Scientist: The target is a DUF4279 domain-containing protein from Streptomyces.

Target sequence: MMTISAPSWDSPAAALLISGKDLAPQDVTRTLGITPSLTREPTAASRFRPGEGVWVVQVTARPGQGLDGALDELVGLVSGRLRGIQSLRESGLTVRIDLSGQVDGRARVPVSPHSLSRLAALALPLSFTTRAVPSERSEEAWDWLPEADGSHRTPESDPDEETHPPAAASSTSASASCPSWPRTAPN

Starting binder sequence: MTRIKFTVEKLERLENGDLYWEEEKEGVRVTIIRRPDDGELTVDFTFPPDADPEAELDIDLSKLLAAQ

The two are predicted to dock like this:
């Protein structure tokens, strides 16, 4: 039990993820001037995001660089395009930063204060997504973007604050019905 | 496939000064610590040995970051 060092988060990556029912990937690419890593048209068949288009640019951490390095590169791309991103959000698309990786059992993921500050300045939603994958099954791109399977079934679940996860066990909200107050959000 | 979601709204200060949050759902535990000395945030997550090997874990930090 070595302390200390939990196993690394495998294949860590940072991504800008944009999605929505009216998403036209070529329009997003043109608006941002960034070549995406993956796109999906809203009319494409999808078990997990039916009717929704997806546009992703992903930066995978290089060996020895860790998540902070991928974040640094991604934030640099995003910071130069904030006006375009805001325009996309105003047109109704959802935009978020997602940090992803795979784990077998346990991982510990440090995020430097520099990275945290840069992420906060973007003012975009942020999530960590990880899969618990057996070490011997790393052959397919199951896509951290839930278009492969699952996002439809498990997601979110809890609606934004929507739920009362235990963490909010103290004064929770009955906001499970999620109206539009918080303006939105994930609640 | 199962997706387990955690939403982090705020961290609590421990007696040693660290900022801390932890939750456990379905055997998966997520701990978040931020040290006041350098401000680094660490996300530590553990799946139990019998966890579904294809489960996904989704941790939403949006509210935590917005509170800065």
């Amino acid at each position: 039990m070595m302390t200390i060092s939990a196993p690394s988060w495998d294949s860590p990556a940072a991504a800008l993820l944009i999605s929505g029912k009216d998403l036209a990937p070529q329009d997003v690419t043109r608006t941002l001037g960034i070549t995406p890593s993956l796109t999906r048209e809203p009319t494409a068949a999808s078990r997990f995001r039916p009717g929704e288009g997806v546009w992703v640019v992903q930066v995978t951490a290089r060996p020895g660089q860790g998540l902070d390095g991928a974040l640094d590169e991604l934030v640099g791309l995003v910071s130069g395009r904030l006006r375009g991103i805001q325009s996309l959000r105003e047109s109704g698309l959802t935009v978020r930063i997602d940090l992803s990786g795979q784990v077998d059992g346990r991982a510990r993921v440090p995020v430097s204060p520099h990275s945290l500050s840069r992420l906060a300045a973007l003012a975009l939603p942020l999530s960590f997504t990880t899969r618990a994958v057996p070490s011997e099954r790393s052959e397919e791109a199951w896509d951290w973007l839930p278009e492969a399977d699952g996002s439809h079934r498990t997601p979110e679940s809890d609606p934004d604050e929507e739920t009362h996860p235990p963490a909010a066990a103290s004064s929770t909200s009955a906001s499970a019905s999620c109206p539009s107050w918080p303006r939105t959000a994930p609640n | 496939m199962t997706r387990i979601k955690f939403t982090v709204e705020k961290l609590e200060r421990l007696e040693n000064g660290d900022l801390y949050w932890e939750e456990e759902k379905e055997g998966v535990r997520v701990t978040i610590i931020r040290r006041p000395d350098d401000g680094e945030l660490t996300v530590d997550f553990t799946f139990p040995p019998d966890a579904d090997p294809e489960a996904e874990l989704d941790i939403d930090l949006s509210k935590l970051l917005a509170a800065q």

Colleague: All the structures and binding outcomes here are computed, and none is measured.

Scientist: Does Leu41Tyr in the binder hurt its predicted binding?

Colleague: Yes, severely. Leu41 sits in a binder strand, hydrogen-bonding backbone to backbone with the target's Val111 while its side chain rests against Leu116. With tyrosine, the binder has no reliable placement. The larger, polar-tipped ring probably fits poorly there, and the starting design remains the parent sequence.

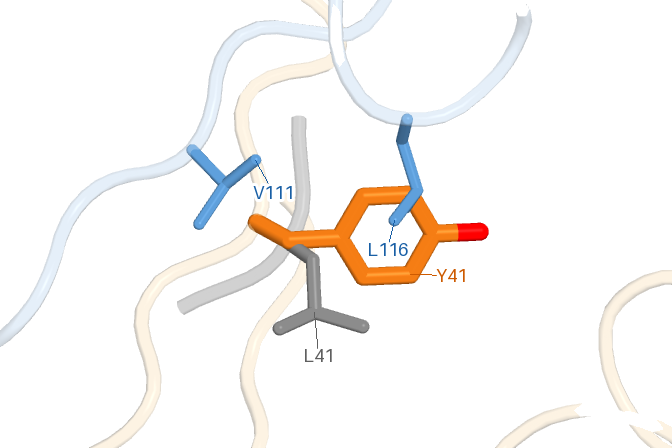
Leu41Tyr beside the target's Val111 and Leu116, with the old side chain gray, the new one orange and target residues blue. These views use one predicted model apiece and draw its polar contacts as dashes; some don't hold up in repeat predictions, and the text doesn't count them.

Scientist: Is the Val43Pro variant expected to bind the target worse?

Colleague: Yes, far worse. Val43, further along that strand, pairs its backbone with the target's Val109 and touches Phe128. The variant yields no trustworthy complex. Proline has no amide hydrogen to donate and bends strands, so it likely disrupts the pairing.

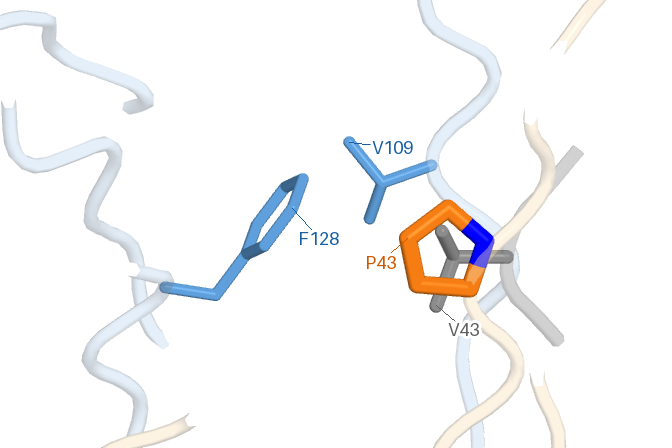
Val43Pro with the target's Val109 and Phe128.

Scientist: Tell me whether Leu41Pro gains or loses predicted affinity.

Colleague: It loses a great deal, and its position on the target becomes uncertain. Proline would compromise both of leucine's jobs, since it is a poor backbone partner for the target's Val111 and probably too short to cover Leu116.

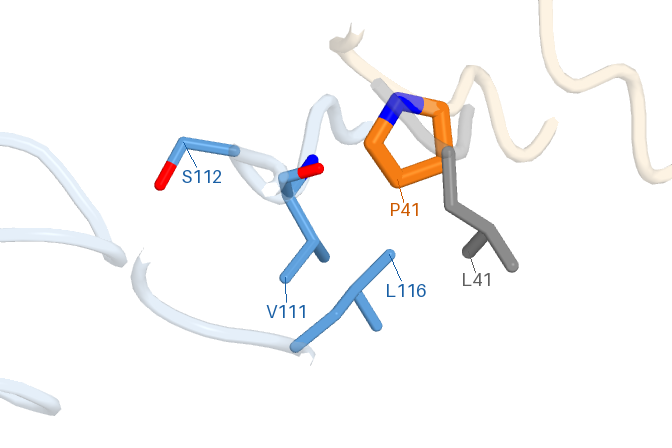
Leu41Pro, laid onto the earlier design's pose, near the target's Val111, Ser112 and Leu116.

Scientist: Does Glu40Asp hurt binding in the predictions?

Colleague: Yes, it does. Glu40, in the same binder strand, lies against the target's Pro110. With aspartate the binder moves, and the residue only grazes the stretch from Pro110 to Pro113. The charge is the same, so the missing methylene may be what matters.

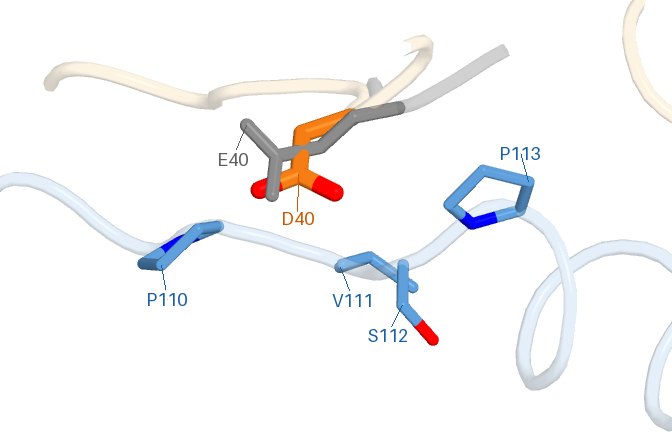
Glu40Asp with the target's Pro110, Val111, Ser112 and Pro113.

Scientist: Is Val43Tyr predicted to bind worse?

Colleague: Yes, much worse, with no dependable bound arrangement. Tyrosine could in principle keep valine's backbone pairing with the target's Val109, so I suspect its bulk. The space beside the target's Phe128 seems suited to a compact hydrophobic side chain.

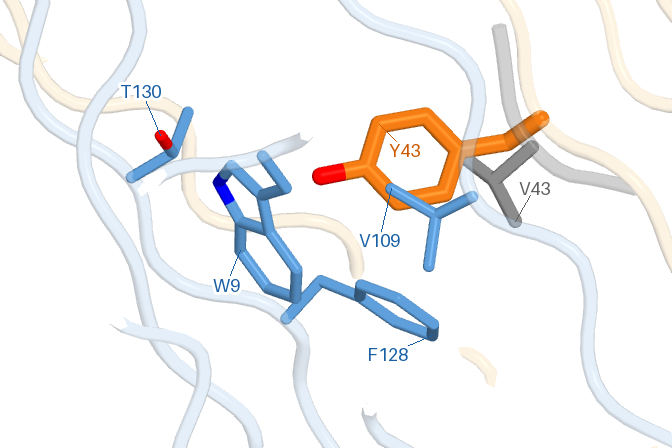
Val43Tyr, laid onto the earlier design's pose, among the target's Trp9, Val109, Phe128 and Thr130.

Scientist: Does Leu41Gln gain or lose affinity in the model?

Colleague: It loses heavily, and the binder finds no convincing place to sit. Glutamine is near leucine in size, but would bring a polar amide to the target's greasy Leu116. Taken with tyrosine and proline, that suggests position 41 needs aliphatic character, the right size and a regular strand backbone.

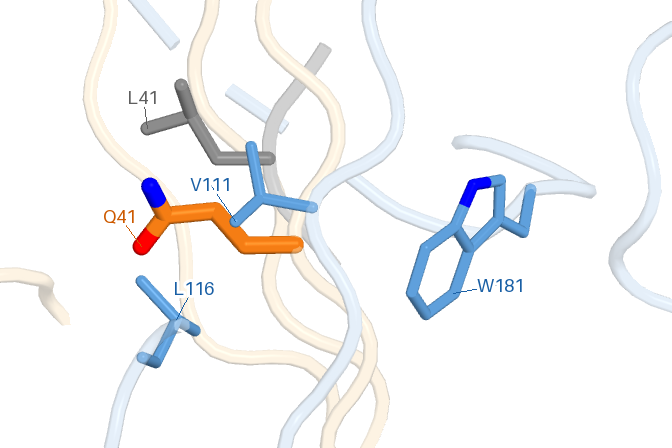
Leu41Gln with the target's Val111, Leu116 and Trp181.

Scientist: Does Leu57Lys harm predicted binding?

Colleague: Yes, greatly. Leu57, in the next binder strand, meets the target's Thr130 through both backbone hydrogen bonding and side-chain packing. With lysine the complex is too uncertain to read. A flexible, charged side chain is probably costly where a hydrophobic one was tucked in. The parent sequence is still the starting design.

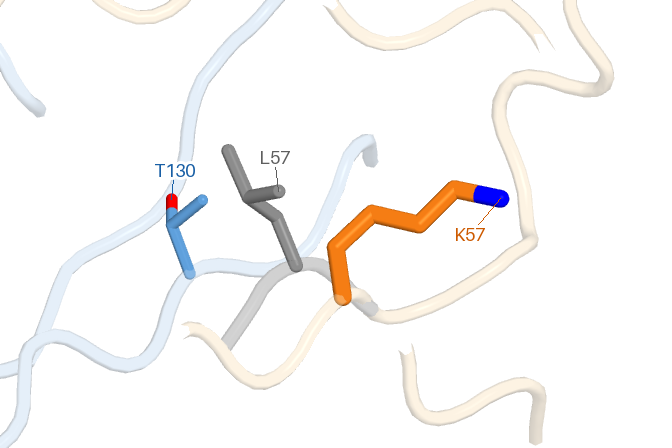
Leu57Lys, laid onto the earlier design's pose, beside the target's Thr130.

Scientist: Should we expect Asp58Ser to bind worse?

Colleague: No, it is predicted to bind far better, and it becomes the parent sequence. In that same binder strand, aspartate and serine alike only brush the target's Ser127, Phe128 and Thr129. The binder resettles, and its Ser62 gains a backbone hydrogen bond with the target's Leu126. Shedding a charge with no partner may help the strand seat itself, but the local contacts don't explain so large a gain.

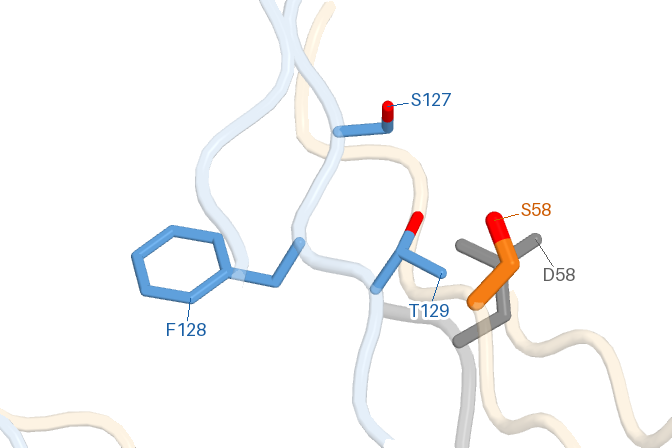
Asp58Ser with the target's Ser127, Phe128 and Thr129.

Scientist: Tell me whether adding Leu57Ile gains or loses predicted affinity.

Colleague: Neither; it is about unchanged, so leucine stays. The binder adjusts its position, but isoleucine keeps both the backbone pairing and the packing with the target's Thr130. Hydrophobic character seems to count for more here than where the side chain branches.

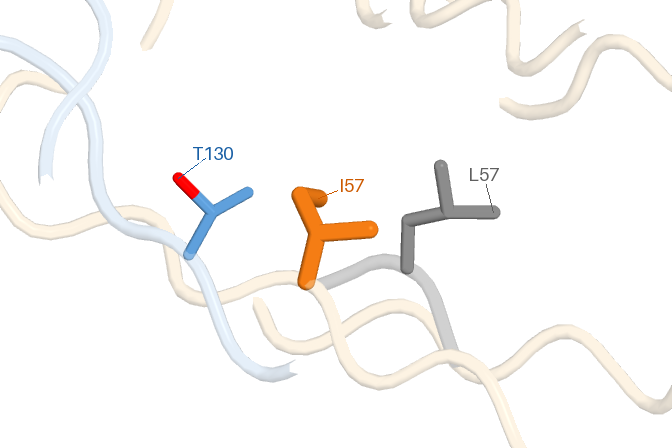
Leu57Ile beside the target's Thr130.

Scientist: Does Leu61Gln hurt the modelled binding?

Colleague: Yes, it weakens it. Leu61, in the binder's helix, pairs its backbone with the target's Leu126 and nestles against Leu126 and Phe128. Glutamine still touches Leu126, adds Leu119, and hydrogen-bonds to the backbones of Leu119, Ala120 and Leu124, but gives up the pairing and the Phe128 contact.

The binder also slides. Its Ala55 takes over pairing with the target's Thr130, Leu57 moves to Phe128, and Phe45 leaves the target's Trp9. The new polar bonds apparently don't repay the loss of a leucine in this hydrophobic patch, and the substitution is dropped.

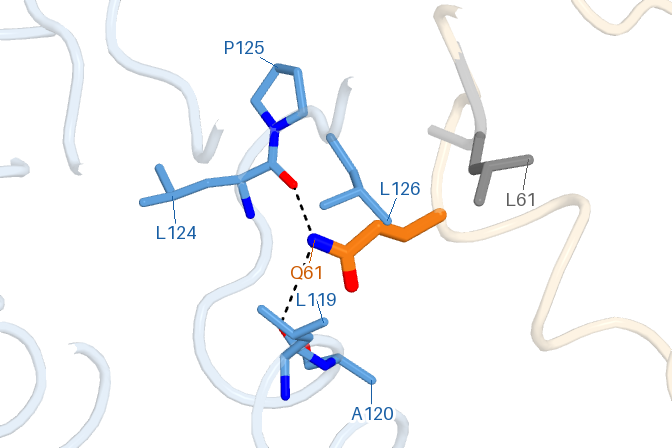
Leu61Gln, with the old binder laid onto the new pose, near the target's Leu119, Ala120, Leu124, Pro125 and Leu126.

Scientist: Is Glu40Met expected to bind worse?

Colleague: No, about equally, and it isn't kept. The binder shifts, with methionine holding glutamate's contact with the target's Pro110 and also reaching Val111 and Ser112. The negative charge looks dispensable, while the extra contacts bring no clear benefit.

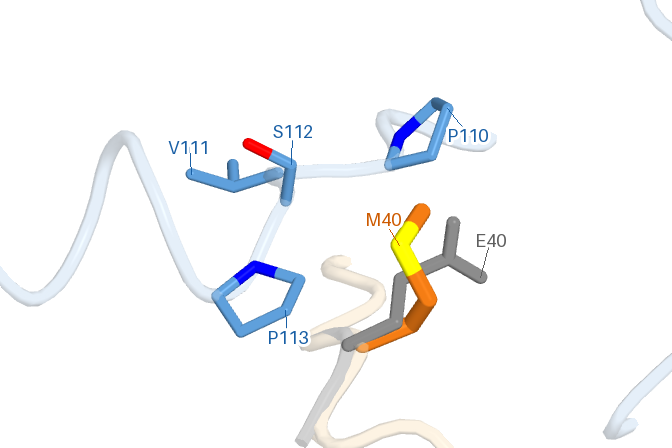
Glu40Met, with the old binder laid onto the new pose, beside the target's Pro110 through Pro113.

Scientist: Does Asp44Pro gain or lose computed affinity?

Colleague: It loses a lot. Asp44, in the strand with Val43, forms salt bridges to the target's Arg106 and Arg108, whereas proline only skims Ala107 and Arg108. The binder repositions and its Asp60 finds a salt bridge with the target's Arg96, without rescuing it. Proline both removes the charge and strains the strand, so we can't separate those costs.

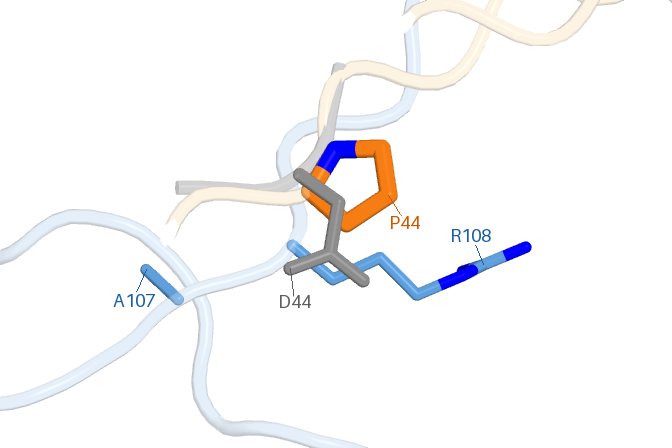
Asp44Pro, with the old binder laid onto the new pose, near the target's Ala107 and Arg108.

Scientist: Does Ala55Val hurt predicted binding?

Colleague: No, it helps, and it joins Asp58Ser in the parent sequence. Ala55, in the strand with Leu57, has only glancing contact with the target's Thr130, Arg131 and Ala132. Valine lies against Thr130 and hydrogen-bonds to it through the backbone.

The strand changes register, so the binder's Leu57 leaves Thr130 to pair with and lean on Phe128, while its Asp52 replaces Phe47 against the target's Ala132. Valine's branched side chain favors strands and may stabilize this alignment. A similar slide accompanies Leu61Gln, so the register alone is unlikely to explain the gain.

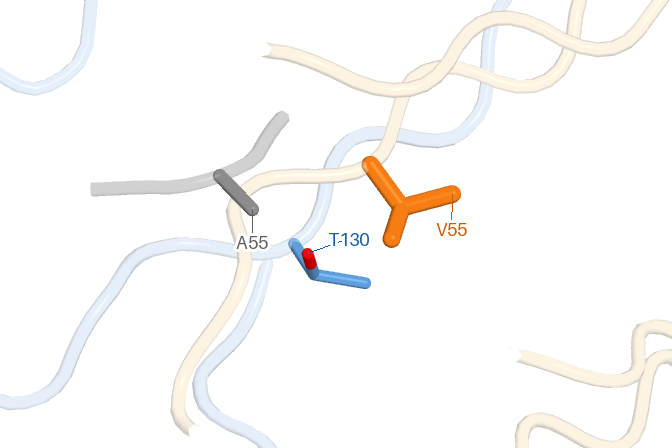
Ala55Val, with the old binder laid onto the new pose, beside the target's Thr130.

Scientist: Is Leu57Arg predicted to bind worse than that parent sequence?

Colleague: Yes, worse, so leucine stays. Arginine gives up the pairing and packing with the target's Phe128 and returns to a backbone bond with Thr130, which the binder's Val55 loses. The binder's Phe45 and Phe47 pick up other contacts, evidently not enough. Together with lysine and isoleucine, this suggests that position 57 prefers a hydrophobic side chain to a long, positively charged one.

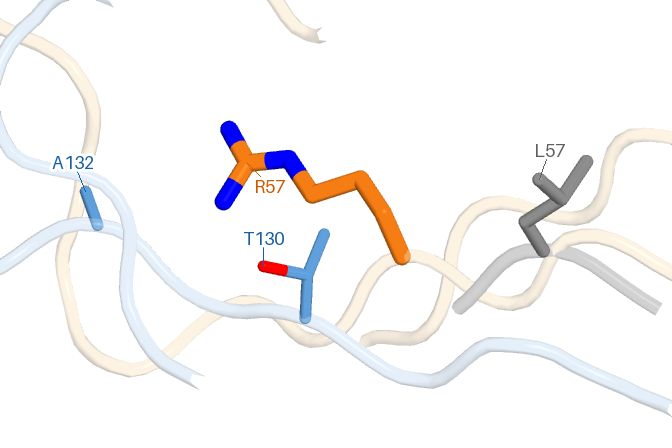
Leu57Arg, with the old binder laid onto the new pose, near the target's Thr130 and Ala132.

Scientist: Tell me whether Glu40Arg gains or loses affinity in the predictions.

Colleague: Neither, and glutamate stays. Arginine keeps the contact with the target's Pro110 and adds Val111. Glutamate, methionine and arginine fare alike despite their different charges, while the shorter aspartate falls behind. I infer that this position mainly needs enough length to lie against Pro110.

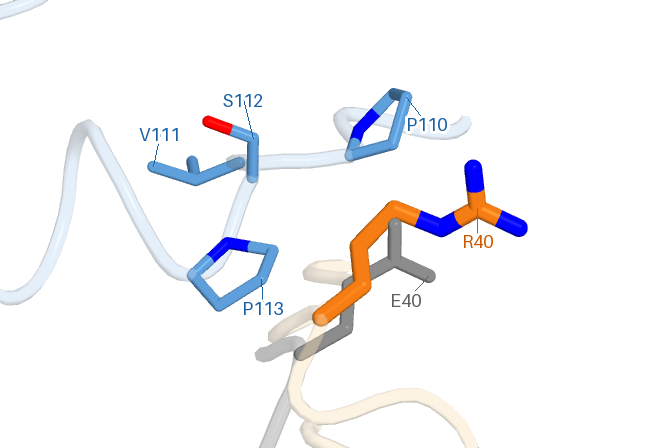
Glu40Arg with the target's Pro110, Val111, Ser112 and Pro113.

Scientist: Does Arg3Lys hurt the computed binding?

Colleague: No, it is essentially unchanged, and arginine is retained. Arg3, in a loop at the binder's N-terminus, hydrogen-bonds to the backbone of the target's Trp144. With lysine the binder moves and the residue has no lasting contact with the target, so that peripheral bond seems to contribute little.

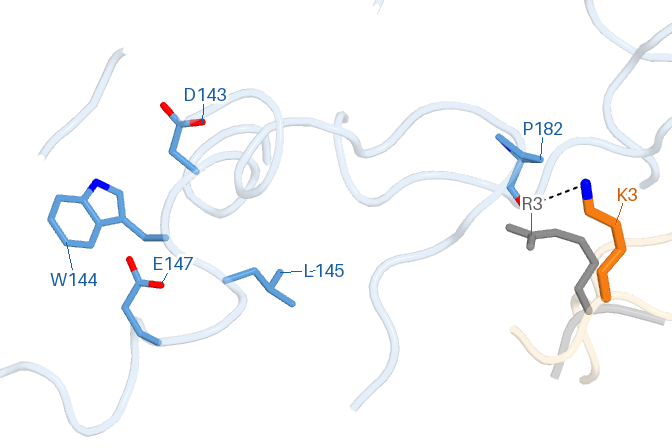
Arg3Lys near the target's Asp143, Trp144, Leu145, Glu147 and Pro182.

Scientist: Is Gly39Glu expected to bind worse?

Colleague: No, about the same, so it isn't carried forward. Gly39, in the strand just ahead of Glu40, is only in light contact with the target's Pro113 and Leu116. Glutamate settles against Pro113, but that added contact at the edge of the interface appears to be worth little.

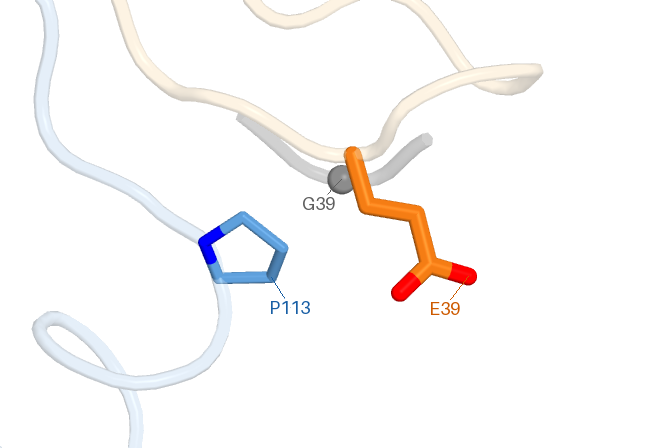
Gly39Glu beside the target's Pro113.

Scientist: Which design comes out best overall?

Colleague: The one carrying Ala55Val and Asp58Ser. It is predicted to bind far better than the starting design, with a confidently modelled interface.

Its sequence is: MTRIKFTVEKLERLENGDLYWEEEKEGVRVTIIRRPDDGELTVDFTFPPDADPEVELSIDLSKLLAAQ

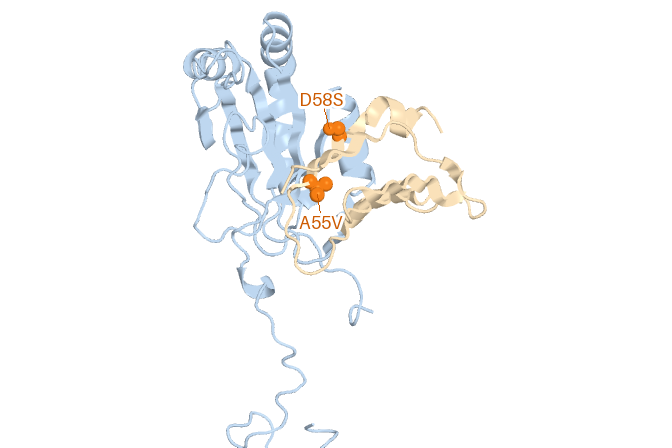
The whole final complex, with the target pale blue, the binder pale orange and the side chains that differ from the start as orange spheres.

Scientist: So what does this target want from a binder?

Colleague: The predictions favor binder strands that pair with the target's own. Along one, the binder's Leu41, Val43 and Phe45 bond to the backbones of the target's Val111, Val109 and Ala107, and Phe47 continues the pairing at Gly105. Along the other, the binder's Val55, Leu57 and Ile59 pair with the target's Thr130, Phe128 and Leu126.

Hydrophobic side chains back up those bonds. The predictions favor leucine at binder position 41 against the target's Leu116, compact valine at 43 against Phe128, valine over alanine at 55, and leucine at 57, where isoleucine does as well in the earlier register. Leucine at 61 covers the target's Leu116, Leu119, Ala120 and Leu126. The binder's Phe45 and Phe47 both touch the target's Val103 and Thr130, though neither they nor Ile59 are tested by substitution.

Among the binder's polar positions, the predictions favor serine over aspartate at 58, and keeping Asp44 opposite the target's Arg106. Position 40 seems to need length more than any particular charge, and the changes at 3 and 39 make little difference. The things to avoid are proline at 41, 43 or 44, tyrosine's bulk at 41 or 43, glutamine at 41 or 61, lysine or arginine at 57, and a short aspartate at 40.